The starting design is a 70-residue minibinder that lays its first two helices against its target, a bacterial Pleckstrin homology domain-containing protein.

Target sequence: MIDIEDLAEKFKNKLTLAKETEEYKNTVIEPVVNKIFNEEFAGIFQTITESLNKKLQCNAVNFKSEGKNRFFIEGRFHRIIFQKGKIEIPDNVIKTTIIPLYIWKGVTKHLTPISFTINPDSHDIKWSFDSPENYAKNLFSKLVDDDDFFM

Starting binder sequence: MRVMNFEERLHVFRVMRKALKEKGYKEVKNDEDFRFLFYRVVELIKKNDLSLEEDIIESLFEEAIKEFKN

Folding the sequences together gives this model.
């Protein structure tokens, strides 16, 4: 026979832990992750697009951010969206996934997922690629060779 | 220095949050202040290998607030 009071207590403890974990993530972890995503990753794309448009004296490629969780790069008929995913804490390391989507004339193509981790003690950041600068340079190099991006 | 896992960090967070609600420390104006003080309390526990009893955590929170105020 199931002891409903014992079961209810176990569910209550798990629900409380989940709620407290979410509050901890939102209060302590998410602001740090958002700062890195928007300043160290998105900021590189903003700098490159602004410099490029200034050099070309036109709005060839536009940067736009939407809230704290995504930004995009827009050409004439193209959009690349970078969406910050959920925060995970595997082995006491803070991990964040970034999901890149390429949209051309309404057709969506998923680009290779990327990620970064934060050491909670040292605050060292590790990217799943060389660096935000190199990732962005490689992306723009591919876009220059993509005839569809300009059409 | 002592390694603190996720459950230990969450416990410190819970105690500090409870203390803030009960005592209302006016020096702590927003979540950014709280987050800074949380990291300082964790640092003090690790450096001094302190226990995670609520009285100790609260004492460290108040000490961190004094530092923050200055």
């Amino acid at each position: 026979m199931i002891d409903i009071e014992d079961l209810a207590e176990k569910f209550k403890n798990k629900l409380t832990l989940a709620k407290e974990t979410e509050e901890y993530k939102n209060t302590v972890i998410e602001p740090v992750v958002n700062k890195i995503f928007n300043e160290e990753f998105a900021g590189i794309f903003q700098t490159i697009t602004e410099s490029l448009n200034k050099k070309l004296q036109c709005n060839a490629v536009n940067f736009k951010s939407e809230g704290k969780n995504r930004f995009f790069i827009e050409g004439r008929f193209h959009r690349i969206i970078f969406q910050k995913g959920k925060i995970e804490i595997p082995d006491n390391v803070i991990k964040t996934t970034i999901i890149p989507l390429y949209i051309w004339k309404g057709v969506t193509k998923h680009l290779t997922p990327i990620s970064f981790t934060i050491n909670p003690d040292s605050h060292d950041i590790k990217w799943s690629f060389d660096s935000p600068e190199n990732y962005a340079k490689n992306l723009f190099s591919k876009l220059v060779d993509d005839d569809d991006f300009f059409m | 220095m002592r390694v603190m896992n996720f459950e230990e960090r969450l416990h410190v967070f819970r105690v500090m949050r409870k203390a803030l609600k009960e005592k209302g420390y006016k020096e702590v104006k927003n979540d950014e202040d709280f987050r800074f003080l949380f990291y300082r309390v964790v640092e003090l526990i690790k450096k001094n290998d302190l226990s995670l009893e609520e009285d100790i955590i609260e004492s460290l929170f108040e000490e961190a607030i004094k530092e923050f105020k200055n």

The binder's first helix sets F6, L10 and F13 around target Y24, while its R9, R14 and R17 form salt bridges with target D121, E20 and E23, respectively. Its second helix adds F38 and Y39 over target V28, and K46 opposite target D121.

All structures and effects on binding here are computed, not measured. Each step makes one or more swaps in the working design, the best so far, and is judged against it.

## Step 1: L10H/D31H

Binder L10 rests against target E20 and Y24, and binder D31 against target T27. Here's the takeaway for L10H/D31H: predicted binding deteriorates sharply. No reliable bound arrangement emerges. A polar ring may suit the spot beside target Y24 less well than leucine, but either swap could be responsible.

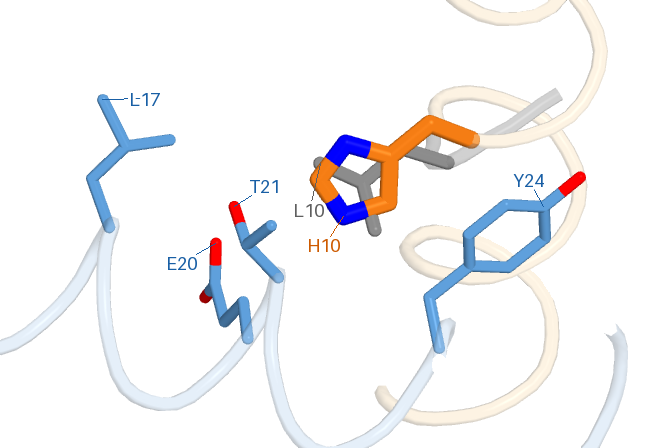
L10H near target L17, E20, T21 and Y24, with the old side chain gray, the new one orange and target residues blue. Here and below, any dashes link polar atoms that lie close in one sampled model; only those that persist from model to model count as bonds in the text.

## Step 2: F13H

Binder F13 spans target E23, Y24, T27 and V28. The binder is altered by F13H, and its predicted grip stays about as it was. Histidine keeps only target E23 and Y24, while binder R17 settles closer against E23. A smaller ring seems adequate, but with no gain, F13 stays.

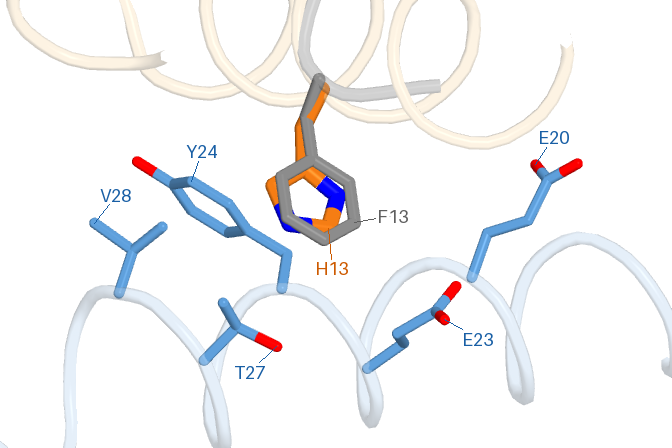
F13H beside target E23, Y24, T27 and V28.

## Step 3: R14L/R35L

Binder R14 forms a salt bridge with target E20. Binder R35 hydrogen-bonds to the backbone of target T27 and touches V28 and P31. If the binder takes on R14L/R35L, its engagement will likely be impaired. The model cannot place this variant with confidence. Leucine can make neither polar link, which may explain the loss.

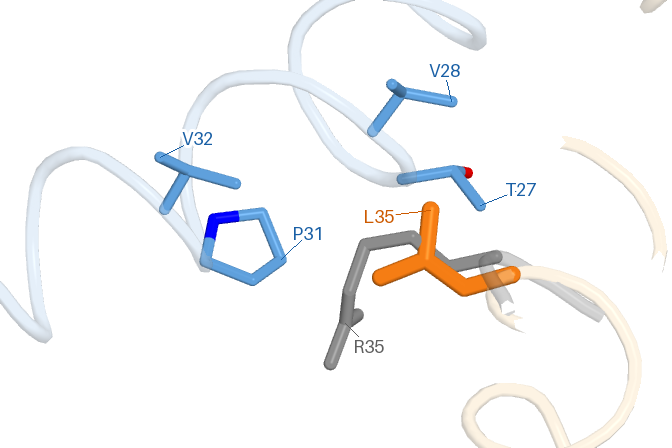
R35L near target T27, V28, P31 and V32.

## Step 4: R9H

Binder R9 touches target P120 and pairs with the charge of target D121. The takeaway for R9H is that predicted binding improves. Histidine lies against D121 without a salt bridge, and binder F6 trades target T21 for N92. A compact side chain may fit this loop better than a long, flexible one. R9H enters the working design.

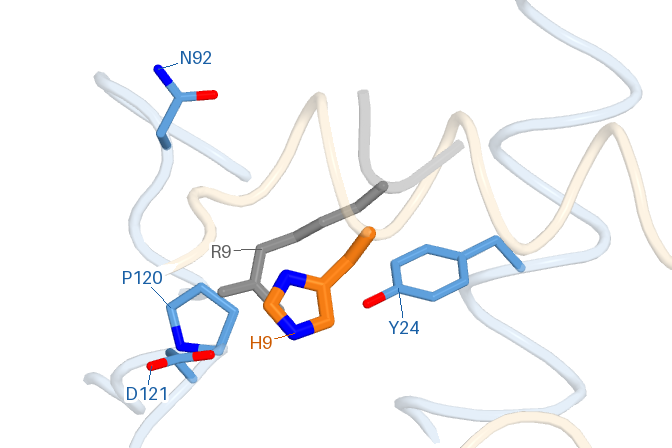
R9H among target Y24, N92, P120 and D121.

## Step 5: F6Y

Binder F6 now nestles among target Y24, I89 and N92. With F6Y, the modelled grip tightens. Tyrosine keeps those neighbours and reaches target P120, while binder R35 gains contact with target T27. The hydroxyl shows no hydrogen bond, so the benefit may come from filling the site more fully. F6Y is carried forward.

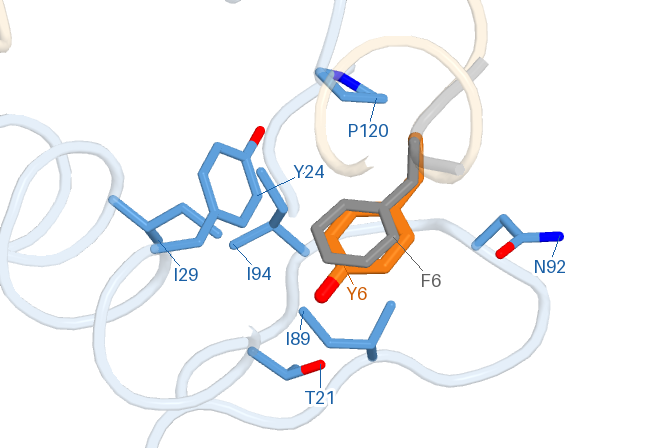
F6Y among target Y24, I89, N92 and P120.

## Step 6: Y6F/H9Q

Binder Y6 touches target Y24, I89, N92 and P120, and binder H9 touches target D121. If the binder takes on Y6F/H9Q, its engagement will likely be preserved. Phenylalanine loses target P120, but glutamine hydrogen-bonds to that residue's backbone, and binder V3 meets target D121. These changes may offset each other. The working design keeps Y6 and H9.

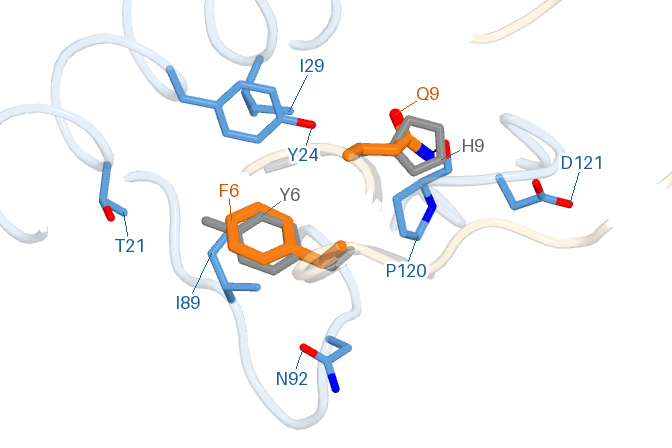
Y6F/H9Q near target Y24, I89, N92, P120 and D121.

## Step 7: M4L

Binder M4, in a loop, hydrogen-bonds through its backbone to target D121. Here's the takeaway for M4L: computed binding holds steady. The bond survives, as one might expect of a backbone contact, and binder V3 also touches D121. The swap is not kept.

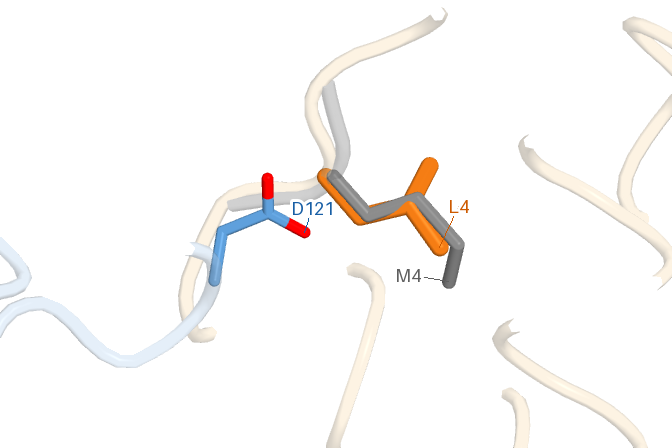
M4L beside target D121.

## Step 8: F13Y/R14E

Binder F13 covers target E23, Y24, T27 and V28, while binder R14 lies along target L17 and bridges to E20. The binder is altered by F13Y/R14E, and its predicted grip loosens greatly. No dependable pose is found. Glutamate would face target E20 with a like charge, a plausible cause, though the tyrosine may contribute.

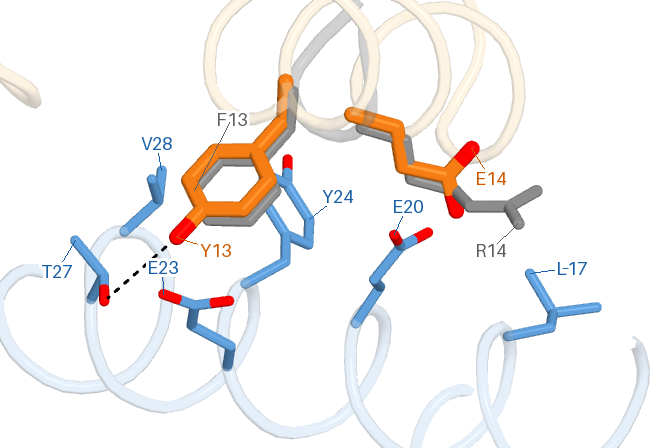
F13Y/R14E near target L17, E20, E23, Y24 and T27.

## Step 9: F13R/F34L

Binder F13 sits over target Y24 and its neighbours, whereas binder F34 only grazes target T27. With F13R/F34L, engagement will likely be severely impaired. The binder's placement becomes uncertain. Arginine puts a charge on a partly hydrophobic patch, and losing F34 might disturb the binder's own packing; the two effects cannot be separated.

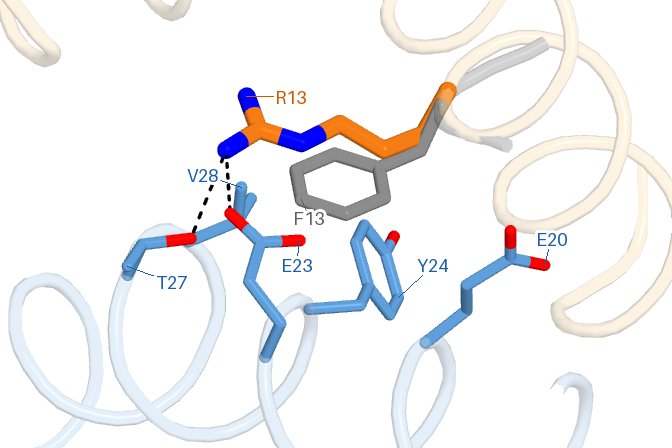
F13R beside target E23, Y24, T27 and V28.

## Step 10: F38Y

Binder F38, on the second helix, leans against target Y24 and V28. The takeaway for F38Y is that predicted binding improves. Tyrosine retains both contacts and hydrogen-bonds to target Y24, while binder H9 gains a hydrogen bond to target D121. The hydroxyl probably helps by finding a partner without disturbing the ring's fit. F38Y joins the working design.

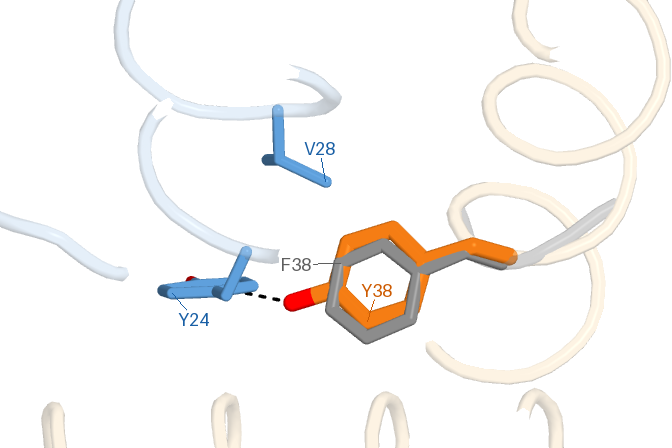
F38Y beside target Y24 and V28.

## Step 11: F13Y/R14Y

Binder F13 contacts target E23, Y24, T27 and V28, and binder R14 contacts target L17 and E20. The binder is altered by F13Y/R14Y, and its modelled grip is much looser. Binder Y13 adds hydrogen bonds to target T27 and the E23 backbone. However, binder Y14 merely touches target E20, and binder R17 loses its salt bridge to E23. The lost charge pairs may outweigh the new bonds.

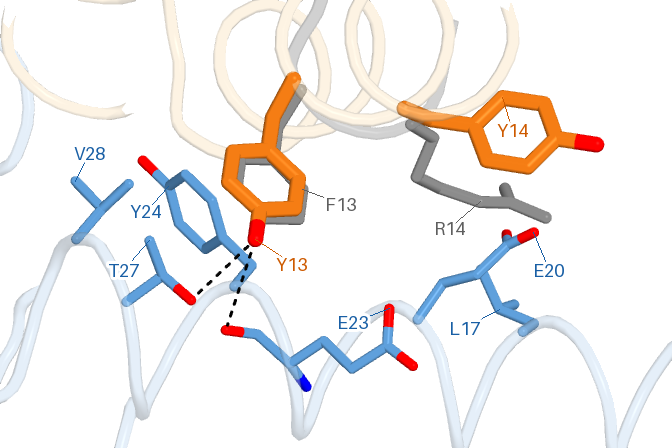
F13Y/R14Y near target L17, E20, E23, Y24 and T27.

## Step 12: R17P/Y38W

Binder R17 pairs with target E23, and binder Y38 touches target V28 and hydrogen-bonds to Y24. If the binder takes on R17P/Y38W, its engagement will likely be badly impaired. No convincing complex is modelled. Proline removes a charge and tends to break helices, while tryptophan is bulkier and lacks the hydroxyl. Either could be the cause.

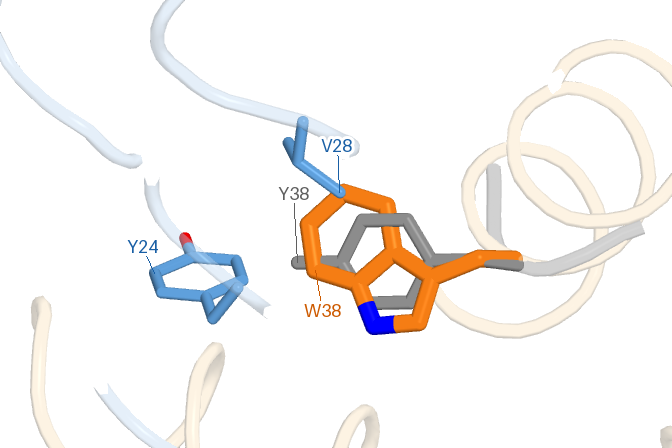
Y38W beside target Y24 and V28.

## Step 13: Y6F

Binder Y6 lies among target Y24, I89, N92 and P120. Here's the takeaway for Y6F alone: predicted binding deteriorates. Contact with target P120 disappears, though binder R17 gains a hydrogen bond to target T27. This supports the value of tyrosine's reach and suggests that H9Q may have compensated in step 6. Y6 stays.

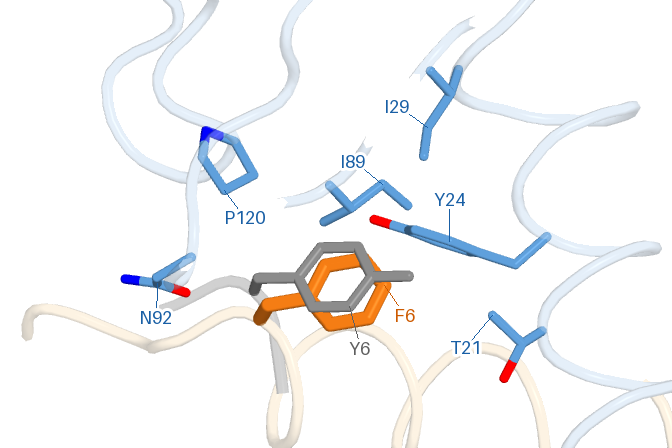
Y6F among target Y24, I89, N92 and P120.

## Step 14: E67A

Binder E67, on the third helix, has no lasting contact with the target. E67A leaves the predicted grip about as it was. Alanine makes no contact either, probably because the position lies away from the interface. The working design is unchanged.

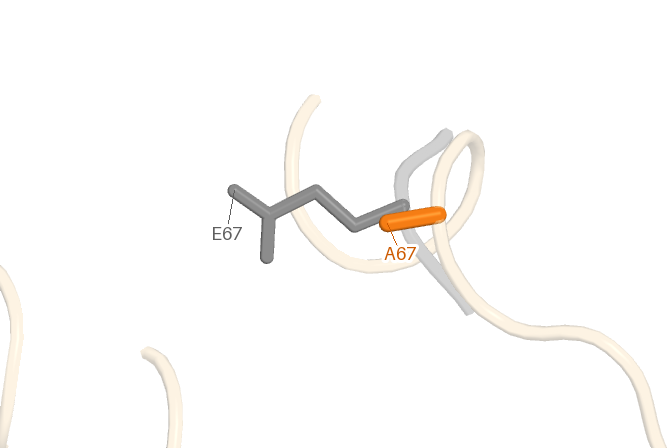
E67A, with no target residue close enough to be drawn.

## Step 15: K21R

Binder K21 forms a salt bridge with target E23 but sits near the like charge of target K19. With K21R, engagement will likely be preserved. Arginine pairs with target E20 instead and avoids K19. Exchanging one acidic partner for another seems an even trade, and K21 remains.

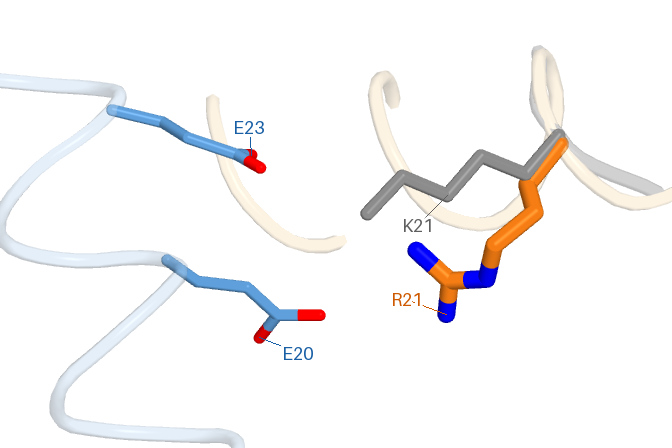
K21R near target E20 and E23.

## Step 16: M4Q/R14M

Binder M4 bonds through its backbone to target D121, and binder R14 touches target L17 and bridges to E20. The takeaway for M4Q/R14M is that computed binding deteriorates. Glutamine only brushes D121, and methionine touches L17 and E20 without a salt bridge. Binder R17 picks up E20, while binder D31 leaves target T27. The lost polar links at either swapped position may be responsible.

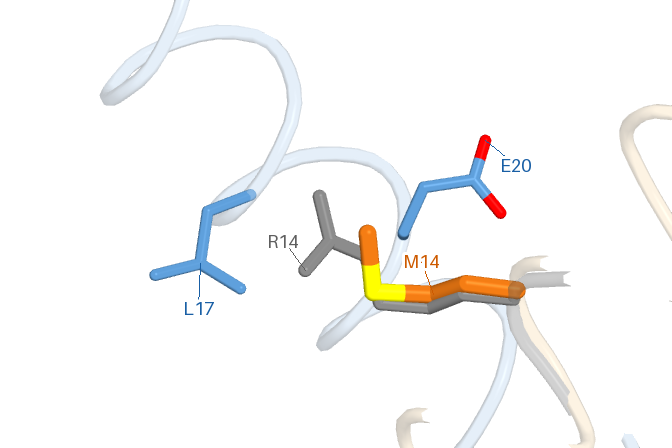
R14M beside target L17 and E20.

## Step 17: Y6M

Binder Y6 fills the space among target Y24, I89, N92 and P120. The binder is altered by Y6M, and its predicted grip loosens drastically. Methionine keeps all these neighbours and even adds target I94, so the contacts alone do not explain the result. The site may need a flat, rigid ring that a flexible chain cannot imitate.

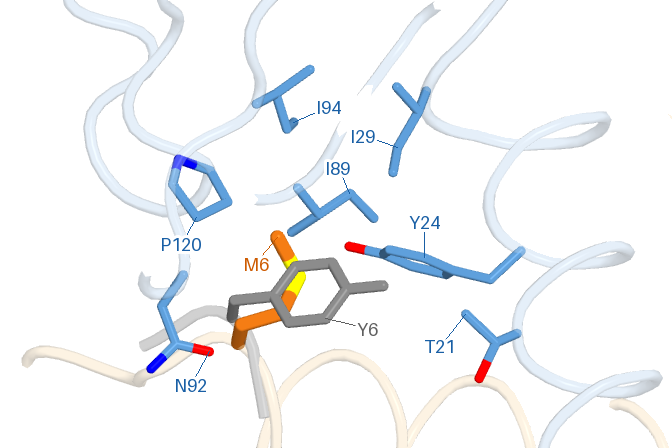
Y6M among target Y24, I89, N92, I94 and P120.

## Step 18: K18R/D49N

Neither binder K18, on the first helix, nor binder D49, in a loop, contacts the target consistently. If the binder takes on K18R/D49N, its engagement will likely be enhanced. Binder R18 forms a salt bridge with target E20, while N49 still makes no steady contact. The new bridge is a plausible reason, but removing a negative charge could also help. Both swaps are kept.

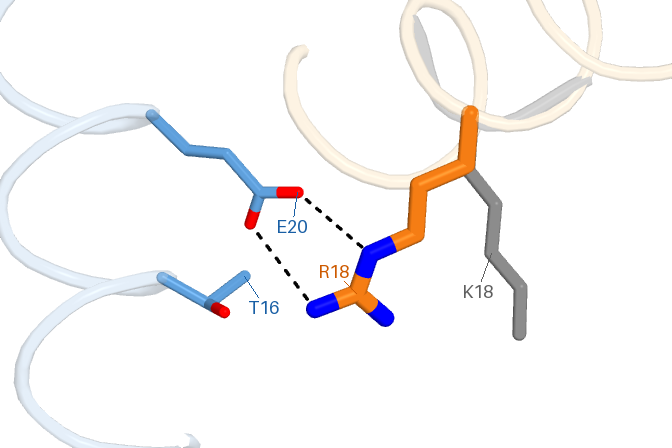
K18R near target T16 and E20.

## What this target wants

The best design overall carries F6Y/R9H/K18R/F38Y/D49N. It is predicted to bind far better than the starting design, with a confidently modelled interface.

Final binder sequence: MRVMNYEEHLHVFRVMRRALKEKGYKEVKNDEDFRFLYYRVVELIKKNNLSLEEDIIESLFEEAIKEFKN

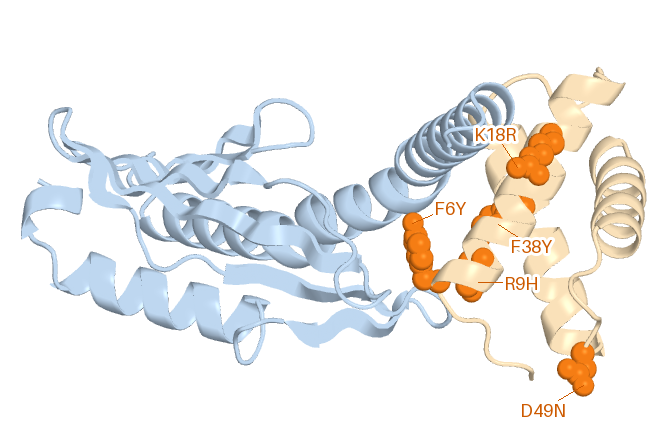
The final complex, with the target pale blue, the binder pale orange and the side chains that differ from the start as orange spheres.

The predictions favor rings gathered around target Y24 and V28. Tyrosine suits binder position 6, where it reaches target P120, and position 38, where it hydrogen-bonds to target Y24. Position 13 accepts phenylalanine or histidine, with L10 and Y39 completing the hydrophobic face.

At the edges, they favor positive binder side chains at 14, 17, 18 and 21, facing target E20 and E23. Target D121 is met by binder H9, K46 and the backbone of M4, with histidine preferred over arginine at position 9. Binder R35 holds the backbone of target T27. Modest swaps at binder positions 4, 21 and 67 make little predicted difference.

The clearest thing to avoid is losing the ring at binder position 6. Every variant that replaces binder R14 also fares worse in the predictions, although each carries a second swap. The same caveat applies to histidines at 10 and 31, leucines at 34 and 35, tyrosine or arginine at 13, proline at 17 and tryptophan at 38, which appear only in losing pairs and are best treated with caution.